# Editing a minibinder against a BlaI/MecI/CopY family regulator

The target is a BlaI/MecI/CopY family transcriptional regulator from Actinomycetes.

Target sequence: MAGQGKLERAILRALWEHPDGMTARQVADVLPGRDRATTTVLTVLDRLRQKDLATRDELTRPHIYRAAISREDYIAAMMLDALGQTADRDAALTRFLGGVTDTDTAHLRRALRRARPPQ

Starting binder sequence: SILERILRHKKEVKQILKRIRKKNKRELKKAIREGDKKGTEYFRKMVEKAELFIEIMEVAIAYYEWRIAQ

This is the structural model for those sequences.
């Protein structure tokens, strides 16, 4: 349950920290938890590929994997998926807005003034 | 793609925020008519927050549309 998401995030973190790419064994070697099987890592890497979160270089043996998504975009997607699972999204967002402080608002307004779409 | 999924979700959140703004604008008018000063302040702040987050979504939507185009 919580362990599957934890392993997936750990593998992505490893890939983000090695932008030139990694083999499944190299990923297994850097993961927390001493005895992660390379075959288990391969299964998760394949799942990440099917989600468009990782790529595999087909021209190498062993295959080299790279992250296909930035850390920031991944976090954004996960937050949005969690919101989509809420039975009453209007109520959840209303409660969220009710908890936004004046300090939060000032910070967000400053950030908004700096954010302009590239032309 | 993952970027297109993010964009779609941000558009959905924007629509929810618009509904929240509309509901709180109605409650604000009612609070003003009834002389409910605490309610007036509460609903005014809720409208302002909803408007802020709608602007944030619009900037994000424009960014992801640009990312997807190039």
């Amino acid at each position: 349950m919580a362990g599957q998401g934890k392993l997936e995030r750990a593998i992505l973190r490893a890939l983000w920290e090695h932008p030139d790419g990694m083999t499944a064994r190299q990923v297994a070697d850097v993961l927390p938890g001493r005895d992660r099987a390379t075959t288990t890592v391969l299964t998760v890497l394949d799942r990440l590929r099917q989600k468009d979160l990782a790529t595999r270089d087909e021209l190498t043996r062993p295959h080299i994997y790279r992250a296909a998504i930035s850390r920031e975009d991944y976090i954004a997607a996960m937050m949005l998926d969690a919101l989509g699972q809420t039975a009453d999204r209007d109520a959840a967002l209303t409660r969220f807005l009710g908890g936004v402080t004046d300090t939060d608002t000032a910070h967000l307004r400053r950030a908004l003034r700096r954010a302009r779409p590239p032309q | 793609s993952i970027l297109e999924r993010i964009l779609r979700h941000k558009k959905e959140v924007k629509q929810i925020l618009k509904r929240i703004r509309k509901k709180n604008k109605r409650e604000l008018k009612k609070a003003i008519r009834e002389g409910d000063k605490k309610g007036t302040e509460y609903f005014r702040k809720m409208v302002e927050k909803a408007e802020l987050f709608i602007e944030i979504m619009e900037v994000a939507i424009a960014y992801y549309e640009w990312r997807i185009a190039q």

All structures and changes in binding described here come from prediction, not measurement.

## Helix 1 and the target surface from D73 to R89

Step 1 makes the edits H9→S and K10→L in the binder's first helix, where both original residues rest against target L80. Predicted binding is improved, and the edited design becomes the parent sequence. S9 and L10 both keep the contact, and leucine plausibly suits this nonpolar neighbor better than lysine does. Farther away, binder E55 gains a salt bridge to target R116, while binder W66 leaves target P118.

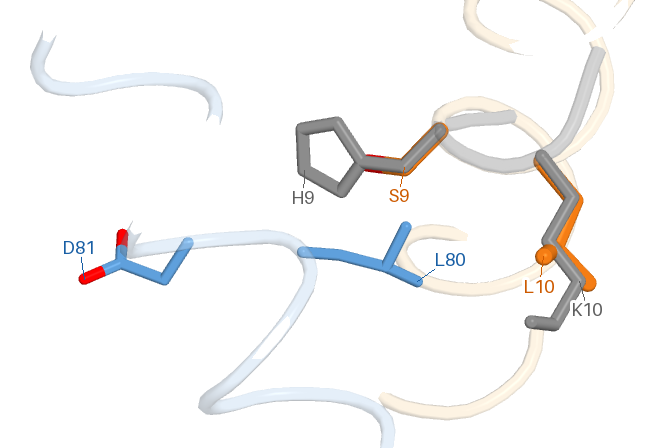
H9→S and K10→L beside target L80 and D81, with old side chains in gray, new ones in orange and target residues in blue. These views use one predicted model apiece and draw its polar contacts as dashes; the text goes by what most predictions agree on, which may be fewer bonds.

Step 2 combines I2→V, S9→K, V13→A and R67→L. Binder I2 touches target L53 and I69, S9 meets target L80, V13 grazes target L80, L83 and L93, and R67 pairs with target D73. The design is predicted to bind more weakly and is set aside. V2 adds target D52 and K9 bridges to target D81, but the salt bridges from binder positions 55 and 67 disappear. A13 only brushes target L93, so thinner nonpolar packing may contribute.

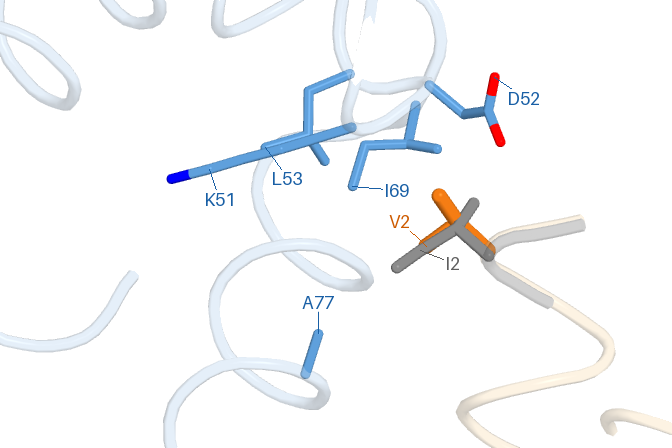
I2→V near target D52, L53, I69 and A77.

Step 3 introduces R5→E, E12→L, E58→L and Y64→K. Binder R5 lightly touches target K51, E12 and E58 form salt bridges with target R89 and R116, and Y64 lies against target D73 and hydrogen bonds to it. These edits are expected to hurt, and none is kept. K64 pairs with target D73, but both arginine bridges are lost, and binder I2 and I6 lose packing contacts. The cost probably reflects several of these losses together.

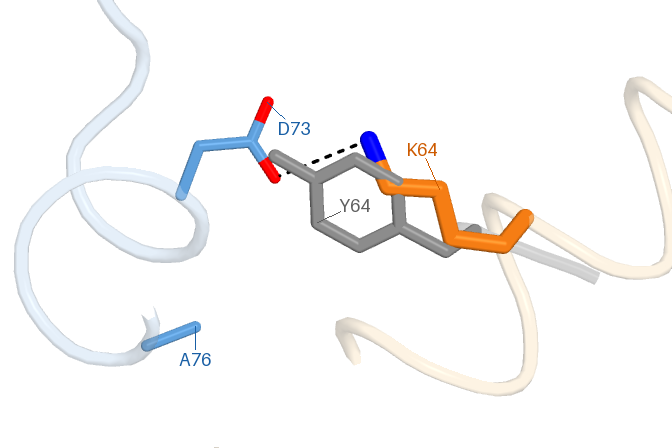
Y64→K beside target D73 and A76.

## Helix 2 and the target surface from F96 to R116

Step 4 tests E12→H, A50→V, L52→I and E58→D. Binder E12 and E58 pair with target R89 and R116, A50 just reaches target L97, and L52 sits against target T105, L108 and R109. Predicted binding is reduced, so the parent sequence stands. H12 hydrogen bonds to target R89 and V50 meets target L97 more fully. However, I52 misses target L108, and neither D58 nor E55 bridges to target R116. Isoleucine branches closer to the backbone than leucine and may fit this site less well.

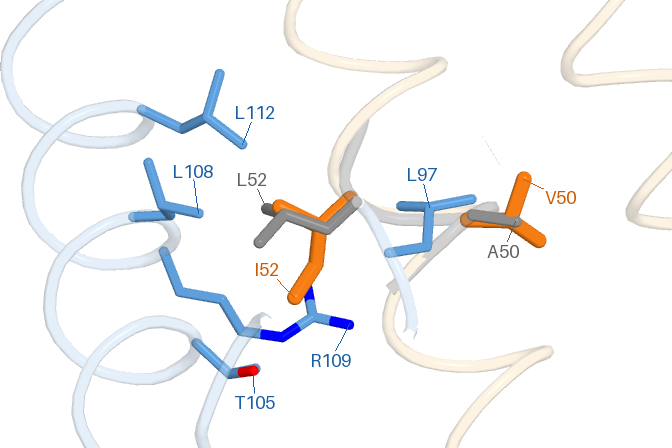
L52→I and A50→V among target L97, T105, L108 and R109.

In step 5 the edits are L17→Y, F53→W and E55→D. Binder L17 grazes target L97, F53 nestles among target F96, L97, V100 and L108, and E55 touches target L112 while pairing with target R116. Predicted binding falls sharply, and the edits are dropped. The binder can no longer be placed reliably, so its new contacts are unknown. One possibility is that the two larger aromatic side chains crowd the area around target L97.

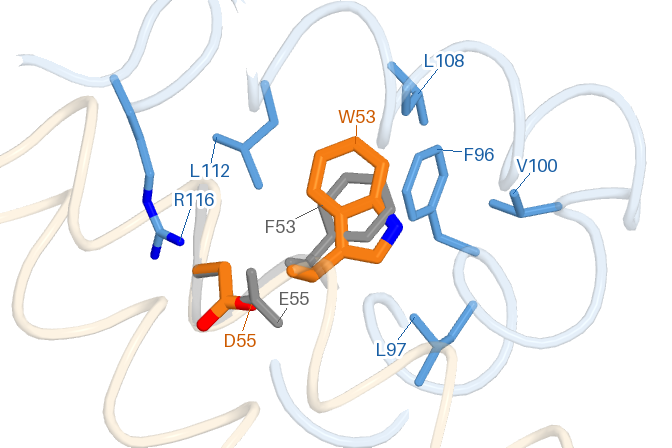
F53→W and E55→D with target F96, L97, V100, L108, L112 and R116.

Step 6 brings together V13→W, E48→D, F53→N and I56→M. Binder V13 makes glancing contact with target L80, L83 and L93, as E48 does with target R109. F53 occupies the nonpolar patch around target F96, and I56 touches target L108. This set is expected to hurt greatly and is discarded. Again no dependable arrangement of the complex emerges. A small, polar asparagine would cover the patch poorly, although the bulky tryptophan could also be responsible.

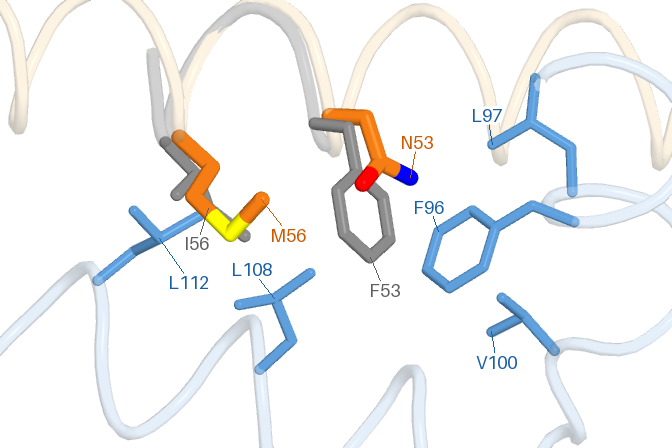
F53→N and I56→M with target F96, L97, V100 and L108.

## Salt bridges and the edges of the interface

Step 7 pairs K45→R with E55→M. Binder K45 forms a salt bridge with target D102, and E55 contacts target L112 and R116. Predicted binding is essentially unchanged, and the parent sequence is retained. R45 preserves its bridge, while M55 stays against target L112 without the link to R116. That link therefore seems dispensable, at least when a nonpolar side chain takes its place.

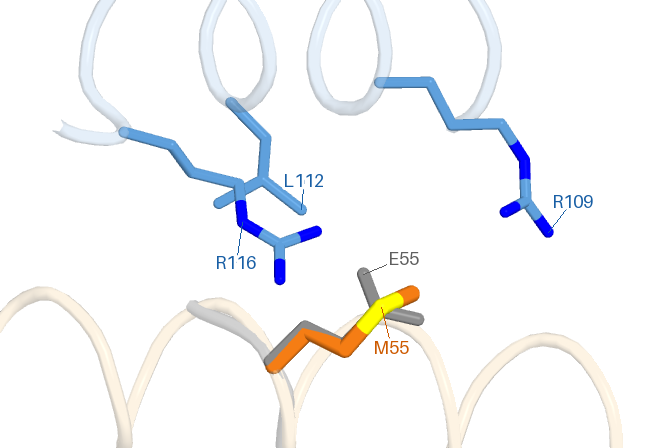
E55→M near target R109, L112 and R116.

Step 8 applies S9→K and R67→Q, at binder residues that touch target L80 and pair with target D73, respectively. The design is predicted to bind about as well as the parent sequence and is not adopted. K9 adds a salt bridge to target D81, while Q67 keeps only marginal contact with target D73. The gain and loss may cancel, or both may matter little. Step 2 includes the same trade of bridges, which suggests that its decline has another source.

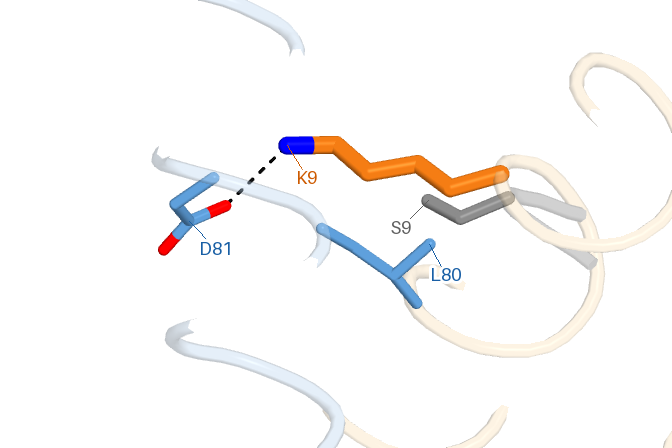
S9→K beside target L80 and D81.

Step 9 places two phenylalanines through L3→F and E48→F. The original binder residues only skim target D73 and R109, respectively. Predicted binding stays about level, and neither edit is carried forward. F3 now lies against target D73, which binder I6 no longer touches, and F48 lies against target T105 and R109. Aromatic contact with these polar residues apparently adds little.

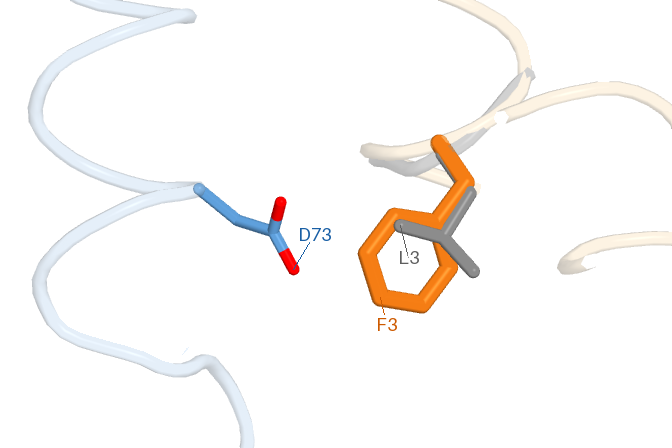
L3→F next to target D73.

## Contacts around target L80, R89 and L108

Step 10 consists of L10→A and L52→M. Binder L10 leans on target L80, and L52 on target T105, L108 and R109. The pair is expected to hurt and is not kept. A10 hardly reaches target L80, and M52, like I52 earlier, loses target L108. Either loss of contact with a leucine could account for the result.

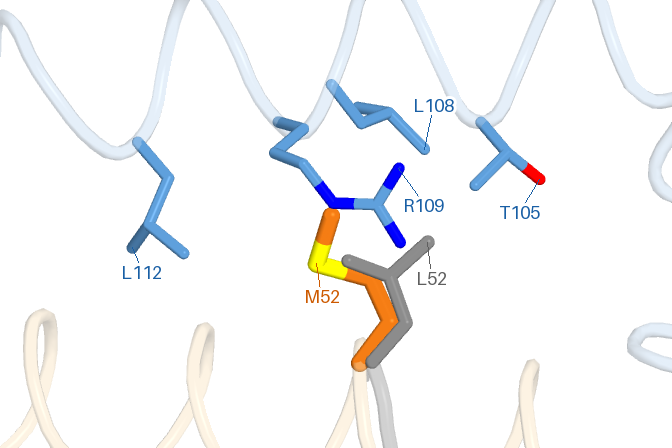
L52→M among target T105, L108, R109 and L112.

Step 11 makes the edits E12→D, R21→K, E55→L and A62→P. Binder E12 pairs with target R89, and E55 contacts target L112 and R116, while R21 and A62 have no consistent partner on the target. The design is predicted to bind more tightly and becomes the parent sequence. D12 retains its salt bridge, and L55 keeps target L112 while giving up the bridge to R116. Leucine may match L112 well, but methionine makes the same contact in step 7 without a gain. Proline usually disturbs a helix and could alter the binder's shape, so the cause remains open.

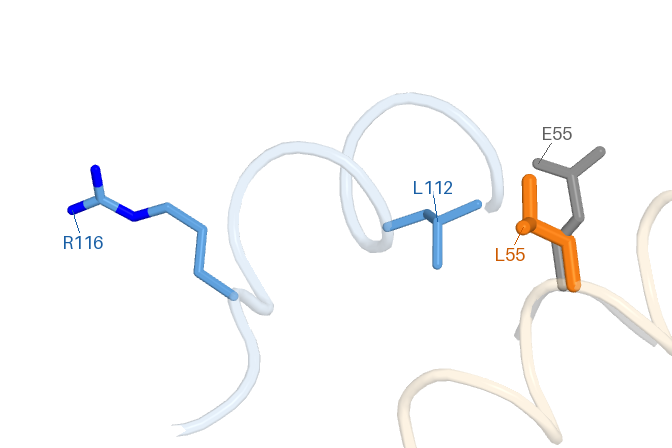
E55→L beside target L112 and R116.

Step 12 tests I16→K with Y64→A. Binder I16 sits against target R89, D90 and L93, and Y64 hydrogen bonds to target D73. Predicted binding is greatly reduced, and the parent sequence stays. The binder's position is too uncertain to assign contacts. Lysine would put a positive charge beside target L93 and R89, and alanine removes both the ring and the hydroxyl that meet target D73. Either could be costly.

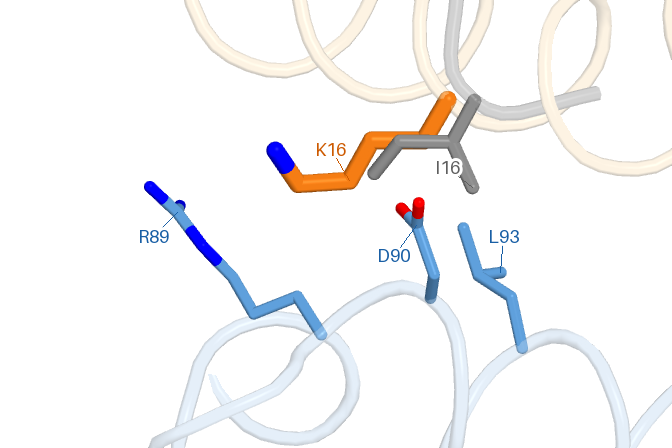
I16→K with target R89, D90 and L93.

## Outer and inner faces of helix 2

Step 13 introduces K38→E, Y42→F and Y63→S, all at binder positions without sustained target contact. The edits are expected to help, and all three enter the parent sequence. The new residues also make no lasting contact, so the interface does not explain the gain. An effect on the binder's own fold or charge is possible.

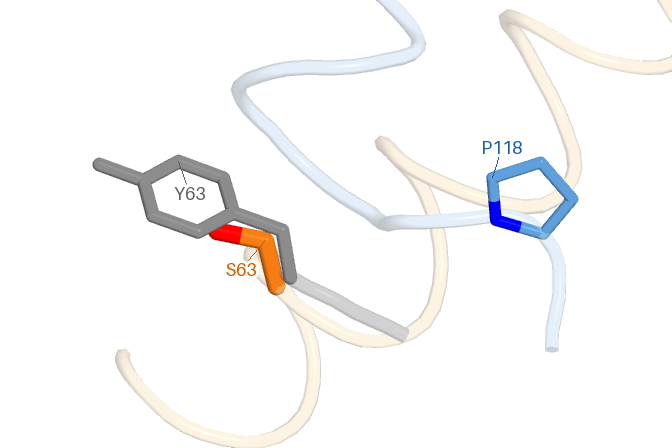
Y63→S with target P118.

Step 14 combines K49→F and Y64→K. Binder K49 lies along target L97 and V100 and hydrogen bonds to their backbone, while Y64 engages target D73. The design is predicted to bind far more weakly and is rejected. It has no well-defined placement on the target. Lysine can donate hydrogen bonds to exposed carbonyls at the end of a target helix, and phenylalanine cannot, which may explain the loss. Y64→K, also present in step 3, may share the cost.

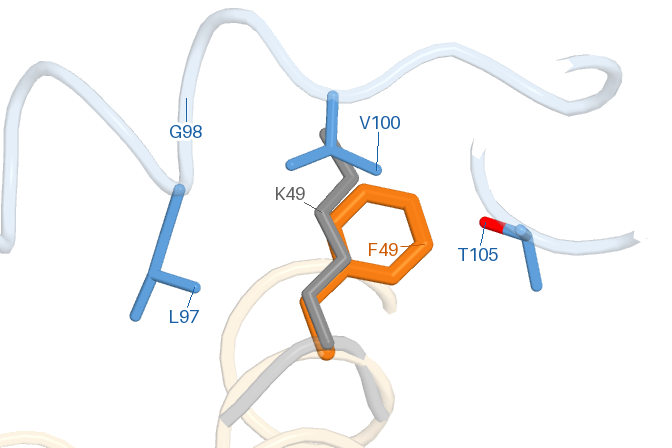
K49→F with target L97, G98, V100 and T105.

Step 15 adds two acidic residues through I6→D and K49→E. Binder I6 touches target D73, A77 and L80, and K49 holds the backbone of target L97 and V100. A large reduction in predicted binding follows, and the edits are not retained. D6 keeps only target L80, and E49 touches the same residues as lysine but without the hydrogen bonds. Binder K45 trades target D102 for the backbone of target V100, I2 leaves target A77, and Y64 loses its hydrogen bond. Negative charges likely sit poorly beside target D73 and the backbone carbonyls.

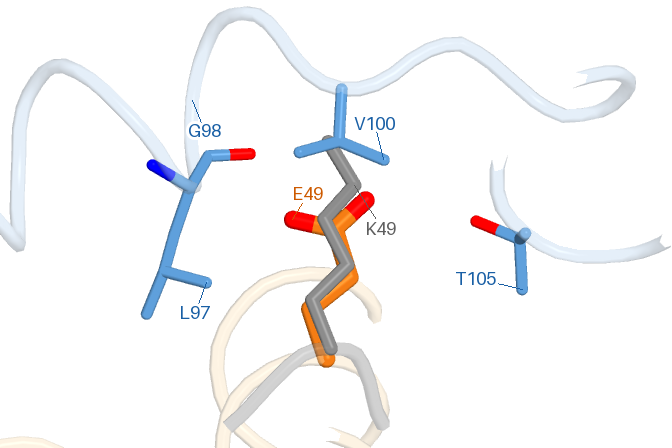
K49→E near target L97, G98, V100 and T105.

Step 16 applies L52→E and V59→Y. Binder L52 contacts target T105, L108 and R109, and V59 contacts target L112 and R116. The edits are expected to hurt substantially, leaving the parent sequence in place. E52 forms a salt bridge with target R109 but loses T105 and L108, and binder K49 no longer rests against target V100. Y59 touches target L112 and A115 and hydrogen bonds to the backbone of target R116. The new polar contacts apparently fail to make up for the lost packing.

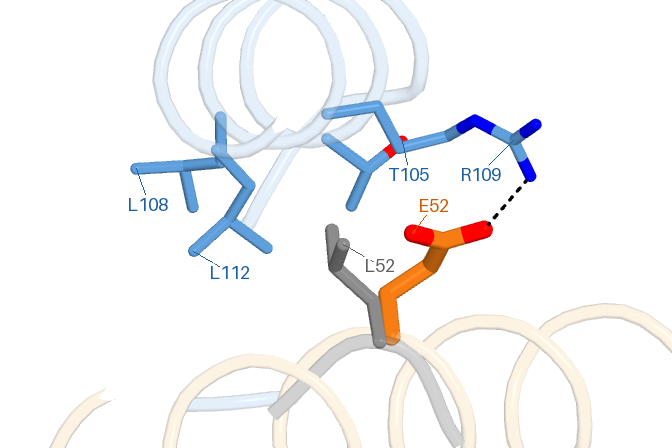
L52→E among target T105, L108, R109 and L112.

## The whole interface

The best design is the one from step 13, which is predicted to bind far more tightly than the starting binder and has a confidently modelled interface. It carries H9→S, K10→L, E12→D, R21→K, K38→E, Y42→F, E55→L, A62→P and Y63→S.

Final binder sequence: SILERILRSLKDVKQILKRIKKKNKRELKKAIREGDKEGTEFFRKMVEKAELFILIMEVAIPSYEWRIAQ

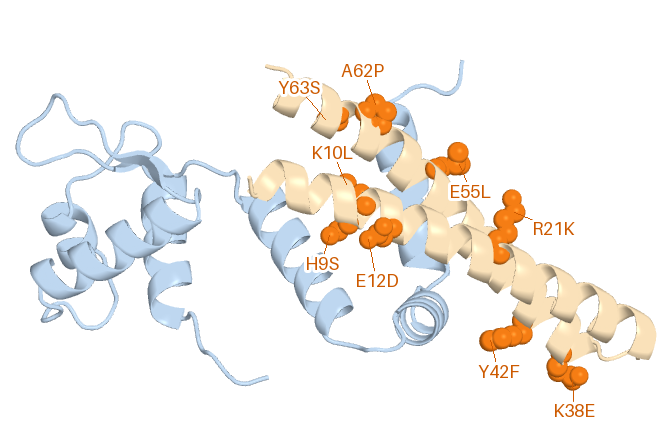
The final complex, with the target in pale blue, the binder in pale orange and side chains that differ from the start as orange spheres.

Because every step changes several residues, preferences at single positions are inferences. The predictions favor nonpolar side chains along the target's leucine-rich surface. On helix 1, binder I6 and L10 cover target L80, while I16 and I20 cover target L93. On helix 2, binder F53 fills the patch formed by target F96, L97, V100 and L108. Binder L52 reaches target L108 where isoleucine, methionine and glutamate do not, and L55 and V59 cover target L112.

Around this core, the favored design keeps lysine at binder position 49 for the backbone of target L97 and V100, tyrosine at 64 for target D73, and an acidic residue at 12 for target R89. Basic residues at 19 and 45 pair with target D90 and D102, whereas the salt bridges from 55 and 67 appear replaceable. The predictions disfavor designs that put charge at binder positions 6, 16 or 52, exchange F53 for a larger or polar residue, or remove the hydrogen bonds of K49 or Y64.